How do you hold on to a protein surface where oily and charged side chains sit side by side? A binder has to cover the hydrophobic patches, yet any polar group it buries loses its water and needs a new partner. That is the problem at this largely helical site on an endoribonuclease from Gammaproteobacteria.

Here is the target: MSSHLVMQNIEALTSPGGHYSHVVTANNMSFISGLLPLDKNGVPLTDKPIEFQINQVLENLNACLIGIKAQKTDIAQVKMYITDINEWPVVNELYAKWIGEHKPARLVAGVKELHFGSKIEIEAMVIKEQTL

We start from a 92-residue minibinder that meets it with two helices: SEEMKEILNANLKELEEDLEKYKEMYDEAGGDKEKLKKAAYYGFFFYVNLLTLMAYKPEMDEEQVKLLKKLAEEFEKAYEEFEKKEKEAENQ

The two are predicted to dock like this:
């Protein structure tokens, strides 16, 4: 196990269901694992329309930000994976409302399927300002 | 920690602003079904953010907990009024 990596799970989220950590941090850079539309009890919202799923994923991301003491403006990159690219306009509208004026690096890709039948999964990279 | 308290203060302030936006959206919707639907999605966004902050309640001081509880009570009241308005629009 590398001593320069800090592996952390976020207590506000359901525990990881597999061989991964919610967040891995090296110095001031954090890599947030792909977040699915699971509620705090681990129940998937996969029977709900995309609007509920993205809102749950974004709030799971916010739970990670709080847990590592970061702000939305510390997000350097967002990668969004959706199973129906035709739903991108709705996803984009809700994401834009959530992120505000901050414009991190971004990927949007259509994929065949996501775990639990999810419509969306988001991963992010966060860079916090270093204290001098 | 002081850093955690500062992060939670920023999140509570944002939650308070989101509640006011939620109230404005449902007031502006009138009987418009599509606007009411958008307000409902925003209400869900607020609700899951509220639940996230509740999970961090042990990290909060007394003033932060009081604000969180106030926002939860105000949301519940607004949500009940919105549900009544949404049902009336569905019956038209």
């Amino acid at each position: 196990m590398s001593s320069h990596l800090v592996m952390q799970n976020i207590e506000a989220l359901t525990s990881p269901g597999g061989h991964y950590s919610h967040v891995v941090t090296a110095n001031n850079m954090s890599f947030i694992s792909g977040l699915l539309p699971l509620d705090k009890n681990g129940v998937p919202l996969t029977d709900k329309p995309i609007e509920f799923q993205i809102n749950q994923v974004l709030e799971n991301l916010n739970a990670c930000l709080i847990g590592i003491k970061a702000q939305k403006t510390d997000i350097a990159q967002v990668k969004m994976y959706i199973t129906d690219i035709n739903e991108w306009p709705v996803v984009n509208e809700l994401y834009a409302k959530w992120i505000g004026e901050h414009k991190p690096a971004r990927l949007v890709a259509g994929v065949k399927e996501l775990h639990f039948g999810s419509k969306i999964e988001i991963e992010a990279m966060v860079i916090k300002e270093q204290t001098l | 920690s002081e850093e955690m308290k500062e992060i939670l203060n920023a999140n509570l302030k944002e939650l308070e602003e989101d509640l006011e936006k939620y109230k404005e959206m449902y007031d502006e919707a009138g009987g418009d079904k599509e606007k009411l639907k958008k307000a409902a999605y925003y209400g869900f966004f607020f609700y899951v953010n509220l639940l996230t902050l509740m999970a961090y309640k042990p990290e909060m001081d007394e003033e932060q907990v009081k604000l969180l509880k106030k926002l939860a009570e105000e949301f519940e009241k607004a949500y009940e009024e919105f549900e009544k308005k949404e049902k009336e629009a569905e019956n038209q």

Nothing here is measured: the structures are computed, and each outcome comes from comparing how favorable the predicted interfaces look. Every round modifies the incumbent, the best design so far.

## Round 1: Position 11

With N11→M, predicted binding is far weaker. On the binder's first helix, N11 hydrogen-bonds to target N62 and rests against I66, while the variant has no reliable placement. Methionine lacks the amide, so the missing bond is a plausible cause.

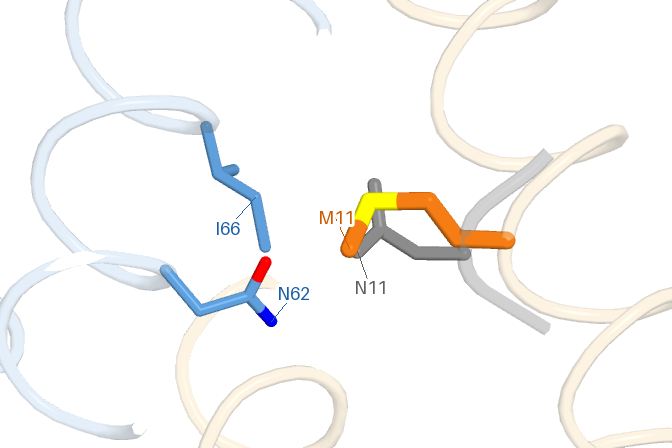
N11→M beside target N62 and I66, with the old side chain gray, the new one orange and target residues blue. These views use one predicted model apiece and draw its polar contacts as dashes; the text counts only contacts that most of the models share.

## Round 2: Positions 8, 52 and 53

L8→W + T52→F + L53→G ranks far lower, with no convincing bound arrangement. Originally, binder T52 sits against target A63, and both leucines graze target I66. The rings may crowd the interface, or glycine may loosen the second helix, but we cannot separate these effects.

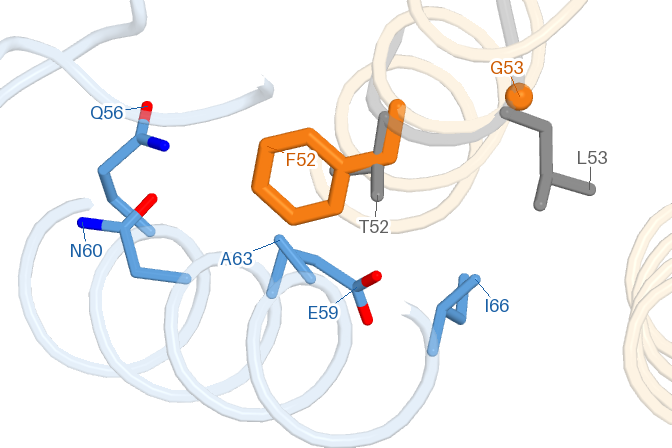
T52→F + L53→G, laid onto the incumbent's pose, near target Q56, E59, N60, A63 and I66.

## Round 3: Position 7

I7→M makes predicted binding much weaker. The first helix's I7 nestles against target I66, K69 and A70, whereas the variant's docking is uncertain. Both residues are hydrophobic, which suggests that isoleucine's branched shape matters.

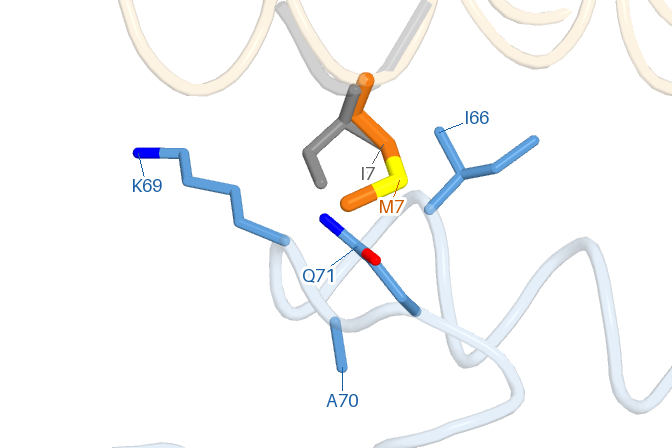
I7→M with target I66, K69, A70 and Q71.

## Round 4: Position 52

T52→R ranks far below the incumbent, and no dependable complex emerges. You might expect arginine to suit the target's nearby E59, but threonine lies against target A63, where there is probably little room for a long side chain.

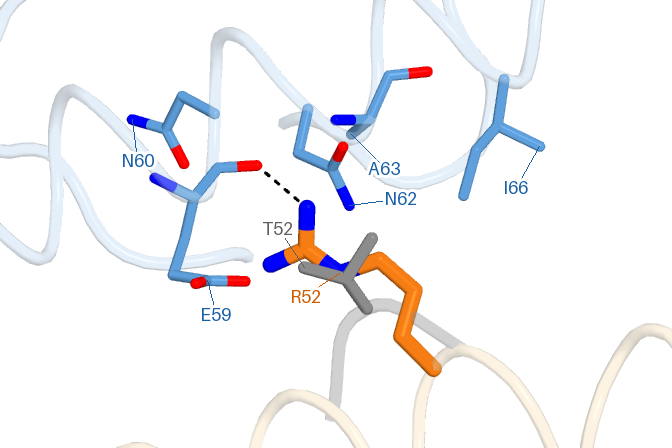
T52→R among target E59, N60, N62, A63 and I66.

## Round 5: Positions 4, 41 and 44

For M4→E + Y41→V + F44→Y, predicted binding is far weaker. In the incumbent, M4 covers target I66 and K69, Y41 meets target E51, F52 and N55, and F44 touches target L45, F52 and N55. The variant cannot be placed with confidence. Added polarity beside hydrophobic residues may hurt, though no replacement is isolated.

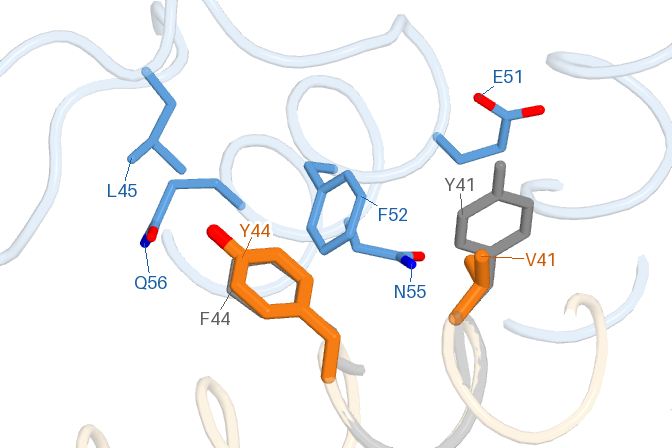
Y41→V + F44→Y, overlaid on the incumbent's pose, with target L45, E51, F52, N55 and Q56.

## Round 6: Positions 4, 41 and 49

M4→L + Y41→V + N49→S ranks about level, so the starting design stays. Leucine keeps target K69 but loses I66, and valine keeps target E51 and F52 but loses a backbone hydrogen bond to N55. Binder S49 and T52 gain hydrogen bonds to target E59, while packing on target A70 and K97 disappears. Gains and losses may cancel. Since V41 is tolerated here, it seems unlikely to explain the previous round alone.

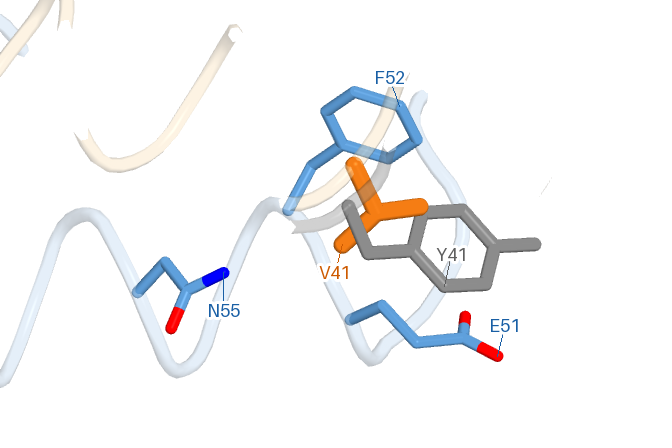
Y41→V beside target E51, F52 and N55.

## Round 7: Position 56

Y56→K leaves predicted binding far weaker and the pose unresolved. On the second helix, Y56 lies against target A12, I66 and G67 and hydrogen-bonds to the backbone of A63 and G67. A flexible, charged lysine presumably cannot stand in for that ring and hydroxyl.

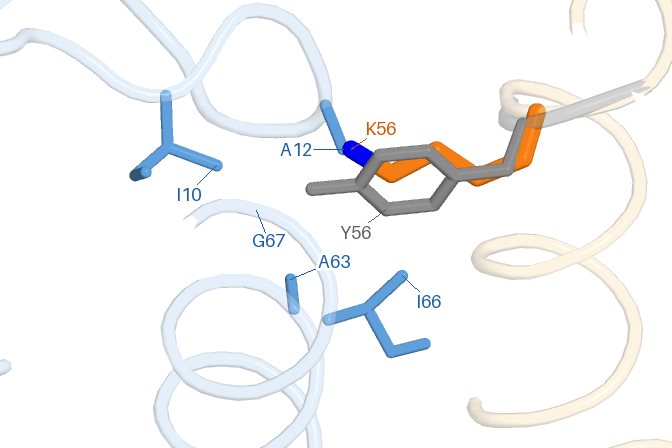
Y56→K, superimposed on the incumbent's pose, near target I10, A12, A63, I66 and G67.

## Round 8: Position 11

N11→D ranks much lower, without a trustworthy pose. Aspartate keeps asparagine's shape, but loses a hydrogen-bond donor near target N62 and brings charge beside I66. Taken with methionine, this suggests that a small, neutral amide fits best.

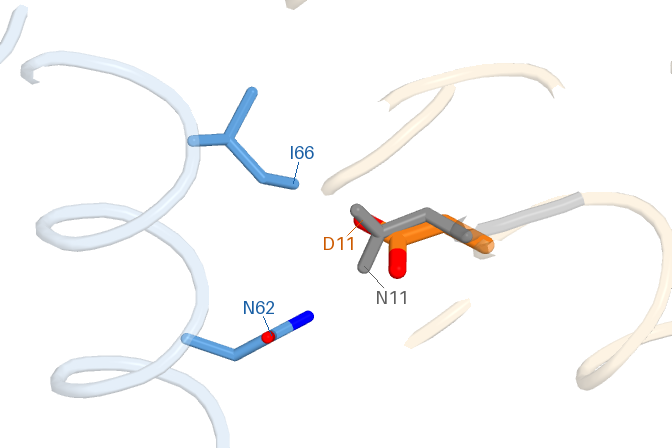
N11→D next to target N62 and I66.

## Round 9: Position 44

Predicted binding is weaker with F44→V. The binder's ring spans target L45, F52 and N55, while valine reaches only F52. It apparently takes a broader side chain to cover this patch.

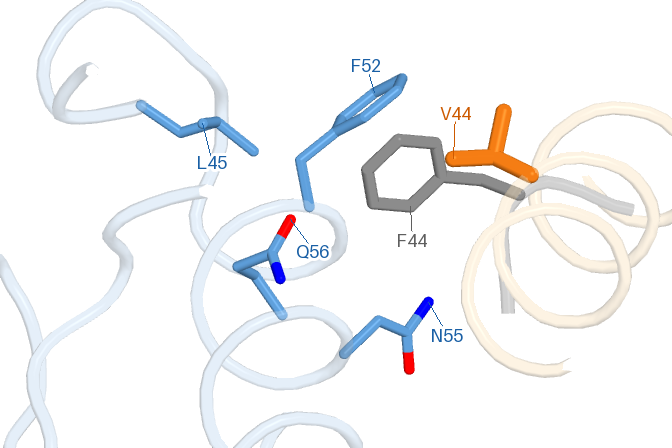
F44→V with target L45, F52, N55 and Q56.

## Round 10: Position 48

V48→N ranks higher and becomes the incumbent. Valine, on the second helix, simply leans on target E59. Asparagine keeps that contact and adds a hydrogen bond to target N55, probably a better match for this polar stretch. Elsewhere, binder T52 gains a hydrogen bond to target E59, binder I7 reaches Q71, and binder F45 trades target W98 for L94.

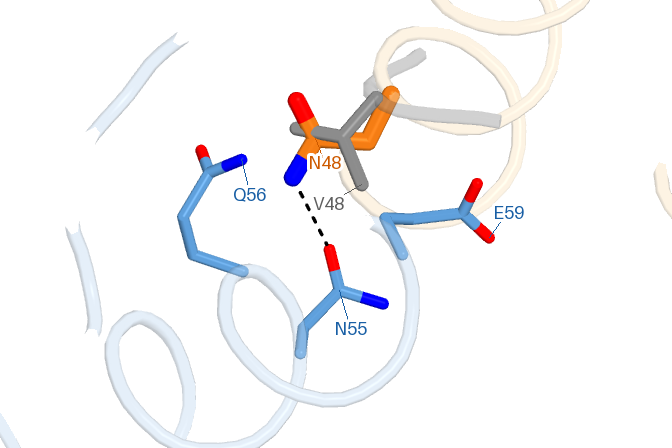
V48→N facing target N55, Q56 and E59.

## Round 11: Positions 3, 42 and 56

E3→D + Y42→F + Y56→L gives far weaker predicted binding and no credible docking. In the incumbent, E3 touches target K69 and forms a salt bridge with K128, while Y42 only brushes target K97. Losing Y56's hydrogen bonds to the target backbone is a reasonable suspect, given round 7, but the other replacements may contribute.

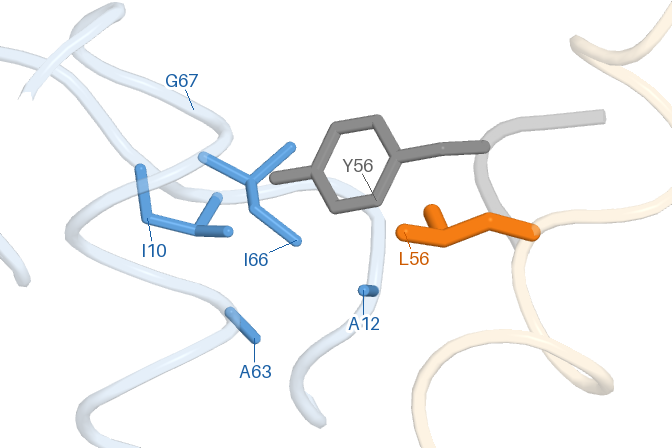
Y56→L near target I10, A12, A63, I66 and G67.

## Round 12: Position 49

With N49→S, predicted binding is stronger, and we carry it forward alongside N48. Asparagine merely touches target E59, whereas the shorter serine hydrogen-bonds to it. That bond seems to outweigh the loss of packing by binder I7 on Q71 and binder F44 on N55. The same replacement appears in round 6, where its companions or the different background may mask a benefit.

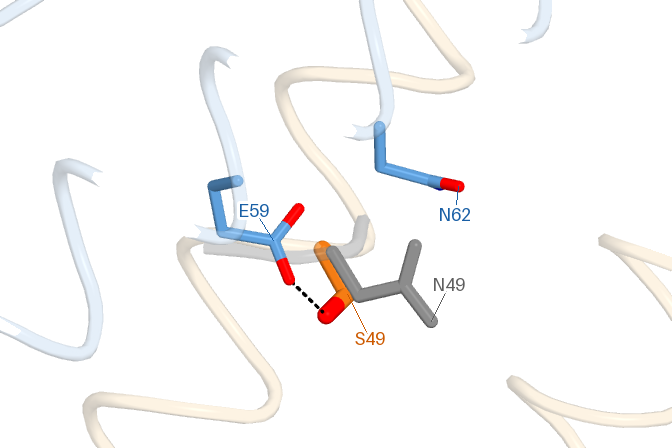
N49→S beside target E59 and N62.

## Round 13: Positions 48, 51 and 52

N48→S + L51→Q + T52→F ranks far lower. The incumbent's N48 now hydrogen-bonds to target N55 and Q56, and serine bonds to E59 instead. Glutamine loses leucine's contact with target K40. Phenylalanine presses on target E59, A63 and I66, but gives up threonine's hydrogen bonds to K40 and E59. Binder S49, A55 and Y56 lose contacts too, suggesting disruption along the helix.

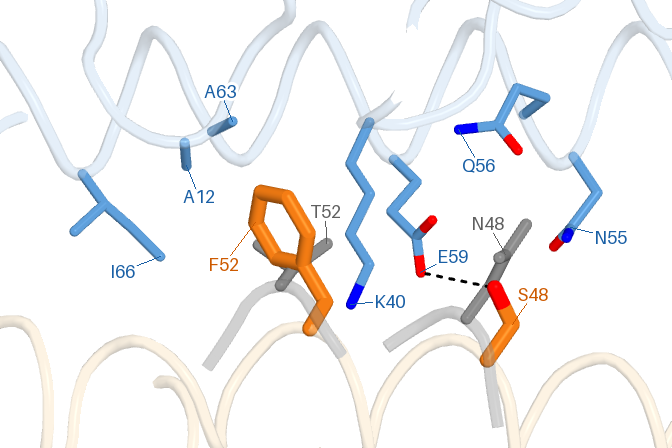
N48→S + T52→F among target A12, K40, N55, Q56, E59, A63 and I66.

## Round 14: Position 48

N48→Q weakens predicted binding. Glutamine retains the hydrogen bonds to target N55 and Q56 but no longer rests on E59. The amide is the same, so its longer reach probably fits less snugly.

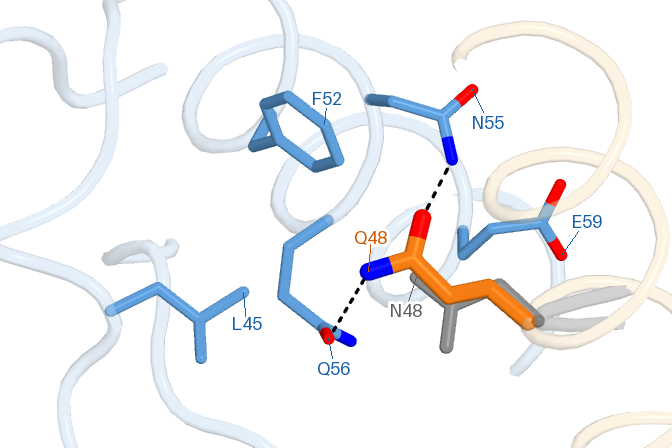
N48→Q with target L45, F52, N55, Q56 and E59.

## Round 15: Positions 3, 44 and 48

E3→V + F44→L + N48→Q falls far lower in rank. Valine still touches target K69 but cannot form the salt bridge to K128. Leucine keeps target F52, and glutamine bonds only to target N55. Although binder Y42 regains target K97, the drop exceeds that for glutamine alone, implicating one or both of the other replacements.

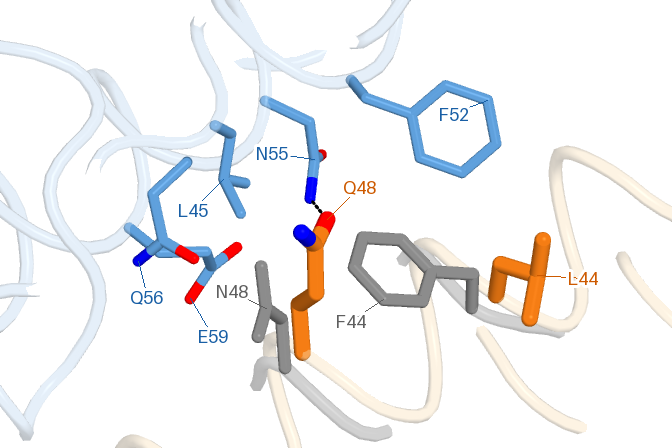
F44→L + N48→Q near target L45, F52, N55, Q56 and E59.

## Round 16: Position 45

F45→Y ranks lower. Phenylalanine contacts target E51 and N55, tyrosine contacts target N55 and W98, and binder F44 regains N55. These shifts do not clearly explain the result.

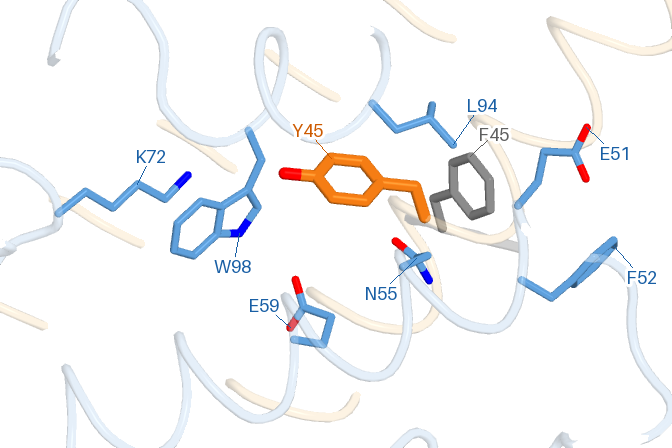
F45→Y among target E51, F52, N55, E59, K72, L94 and W98.

## Round 17: Positions 21, 26 and 45

K21→E + Y26→V + F45→A strengthens predicted binding and takes over as incumbent. Binder K21 has no stable partner on the target, but glutamate forms a salt bridge with target K97. Position 26 makes no lasting target contact either way. Alanine only skims target N55, while binder Y41 gains packing on N55 and L94, and binder F44 on N55. The charge pair may help, and removing the ring may let its neighbors settle, but the credit belongs to the set.

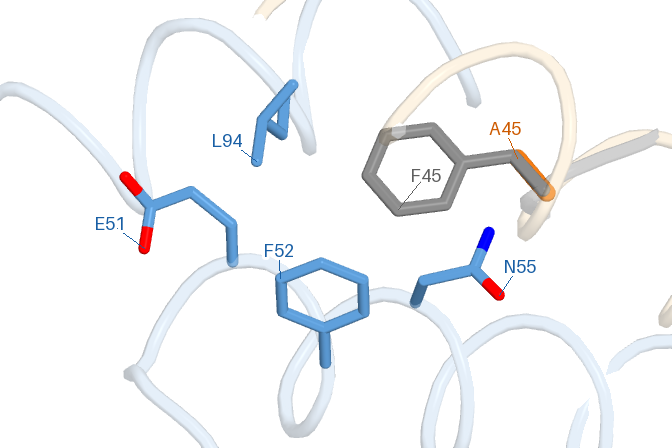
F45→A with target E51, F52, N55 and L94.

## What this target asks of a binder

The best design carries K21→E + Y26→V + F45→A + V48→N + N49→S. It ranks far higher than the start, and its interface is confidently predicted.

Here is its sequence: SEEMKEILNANLKELEEDLEEYKEMVDEAGGDKEKLKKAAYYGFAFYNSLLTLMAYKPEMDEEQVKLLKKLAEEFEKAYEEFEKKEKEAENQ

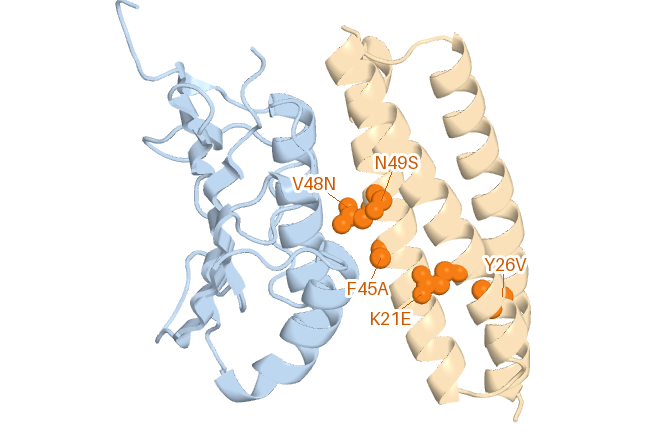
The final complex, with the target pale blue, the binder pale orange and side chains that differ from the start as orange spheres.

Around target I66, the predictions favor a binder with branched I7, a neutral amide at 11 for target N62, and Y56 bonding to the target backbone. Against target L45 and F52, they favor the broad ring of F44, with Y41 packing alongside.

Between these patches, they favor short polar side chains on the binder: N48 for target N55 and Q56, S49 for target E59, and T52 for target K40 and E59. Binder E3, E14 and E21 pair with target K128, K72 and K97 respectively, and alanine is accommodated at binder position 45, although none of these is tested alone.

The predictions discourage bulk at binder position 52, methionine at 7, methionine or aspartate at 11, valine at 44, tyrosine at 45, a longer amide at 48, and giving up the tyrosine at 56.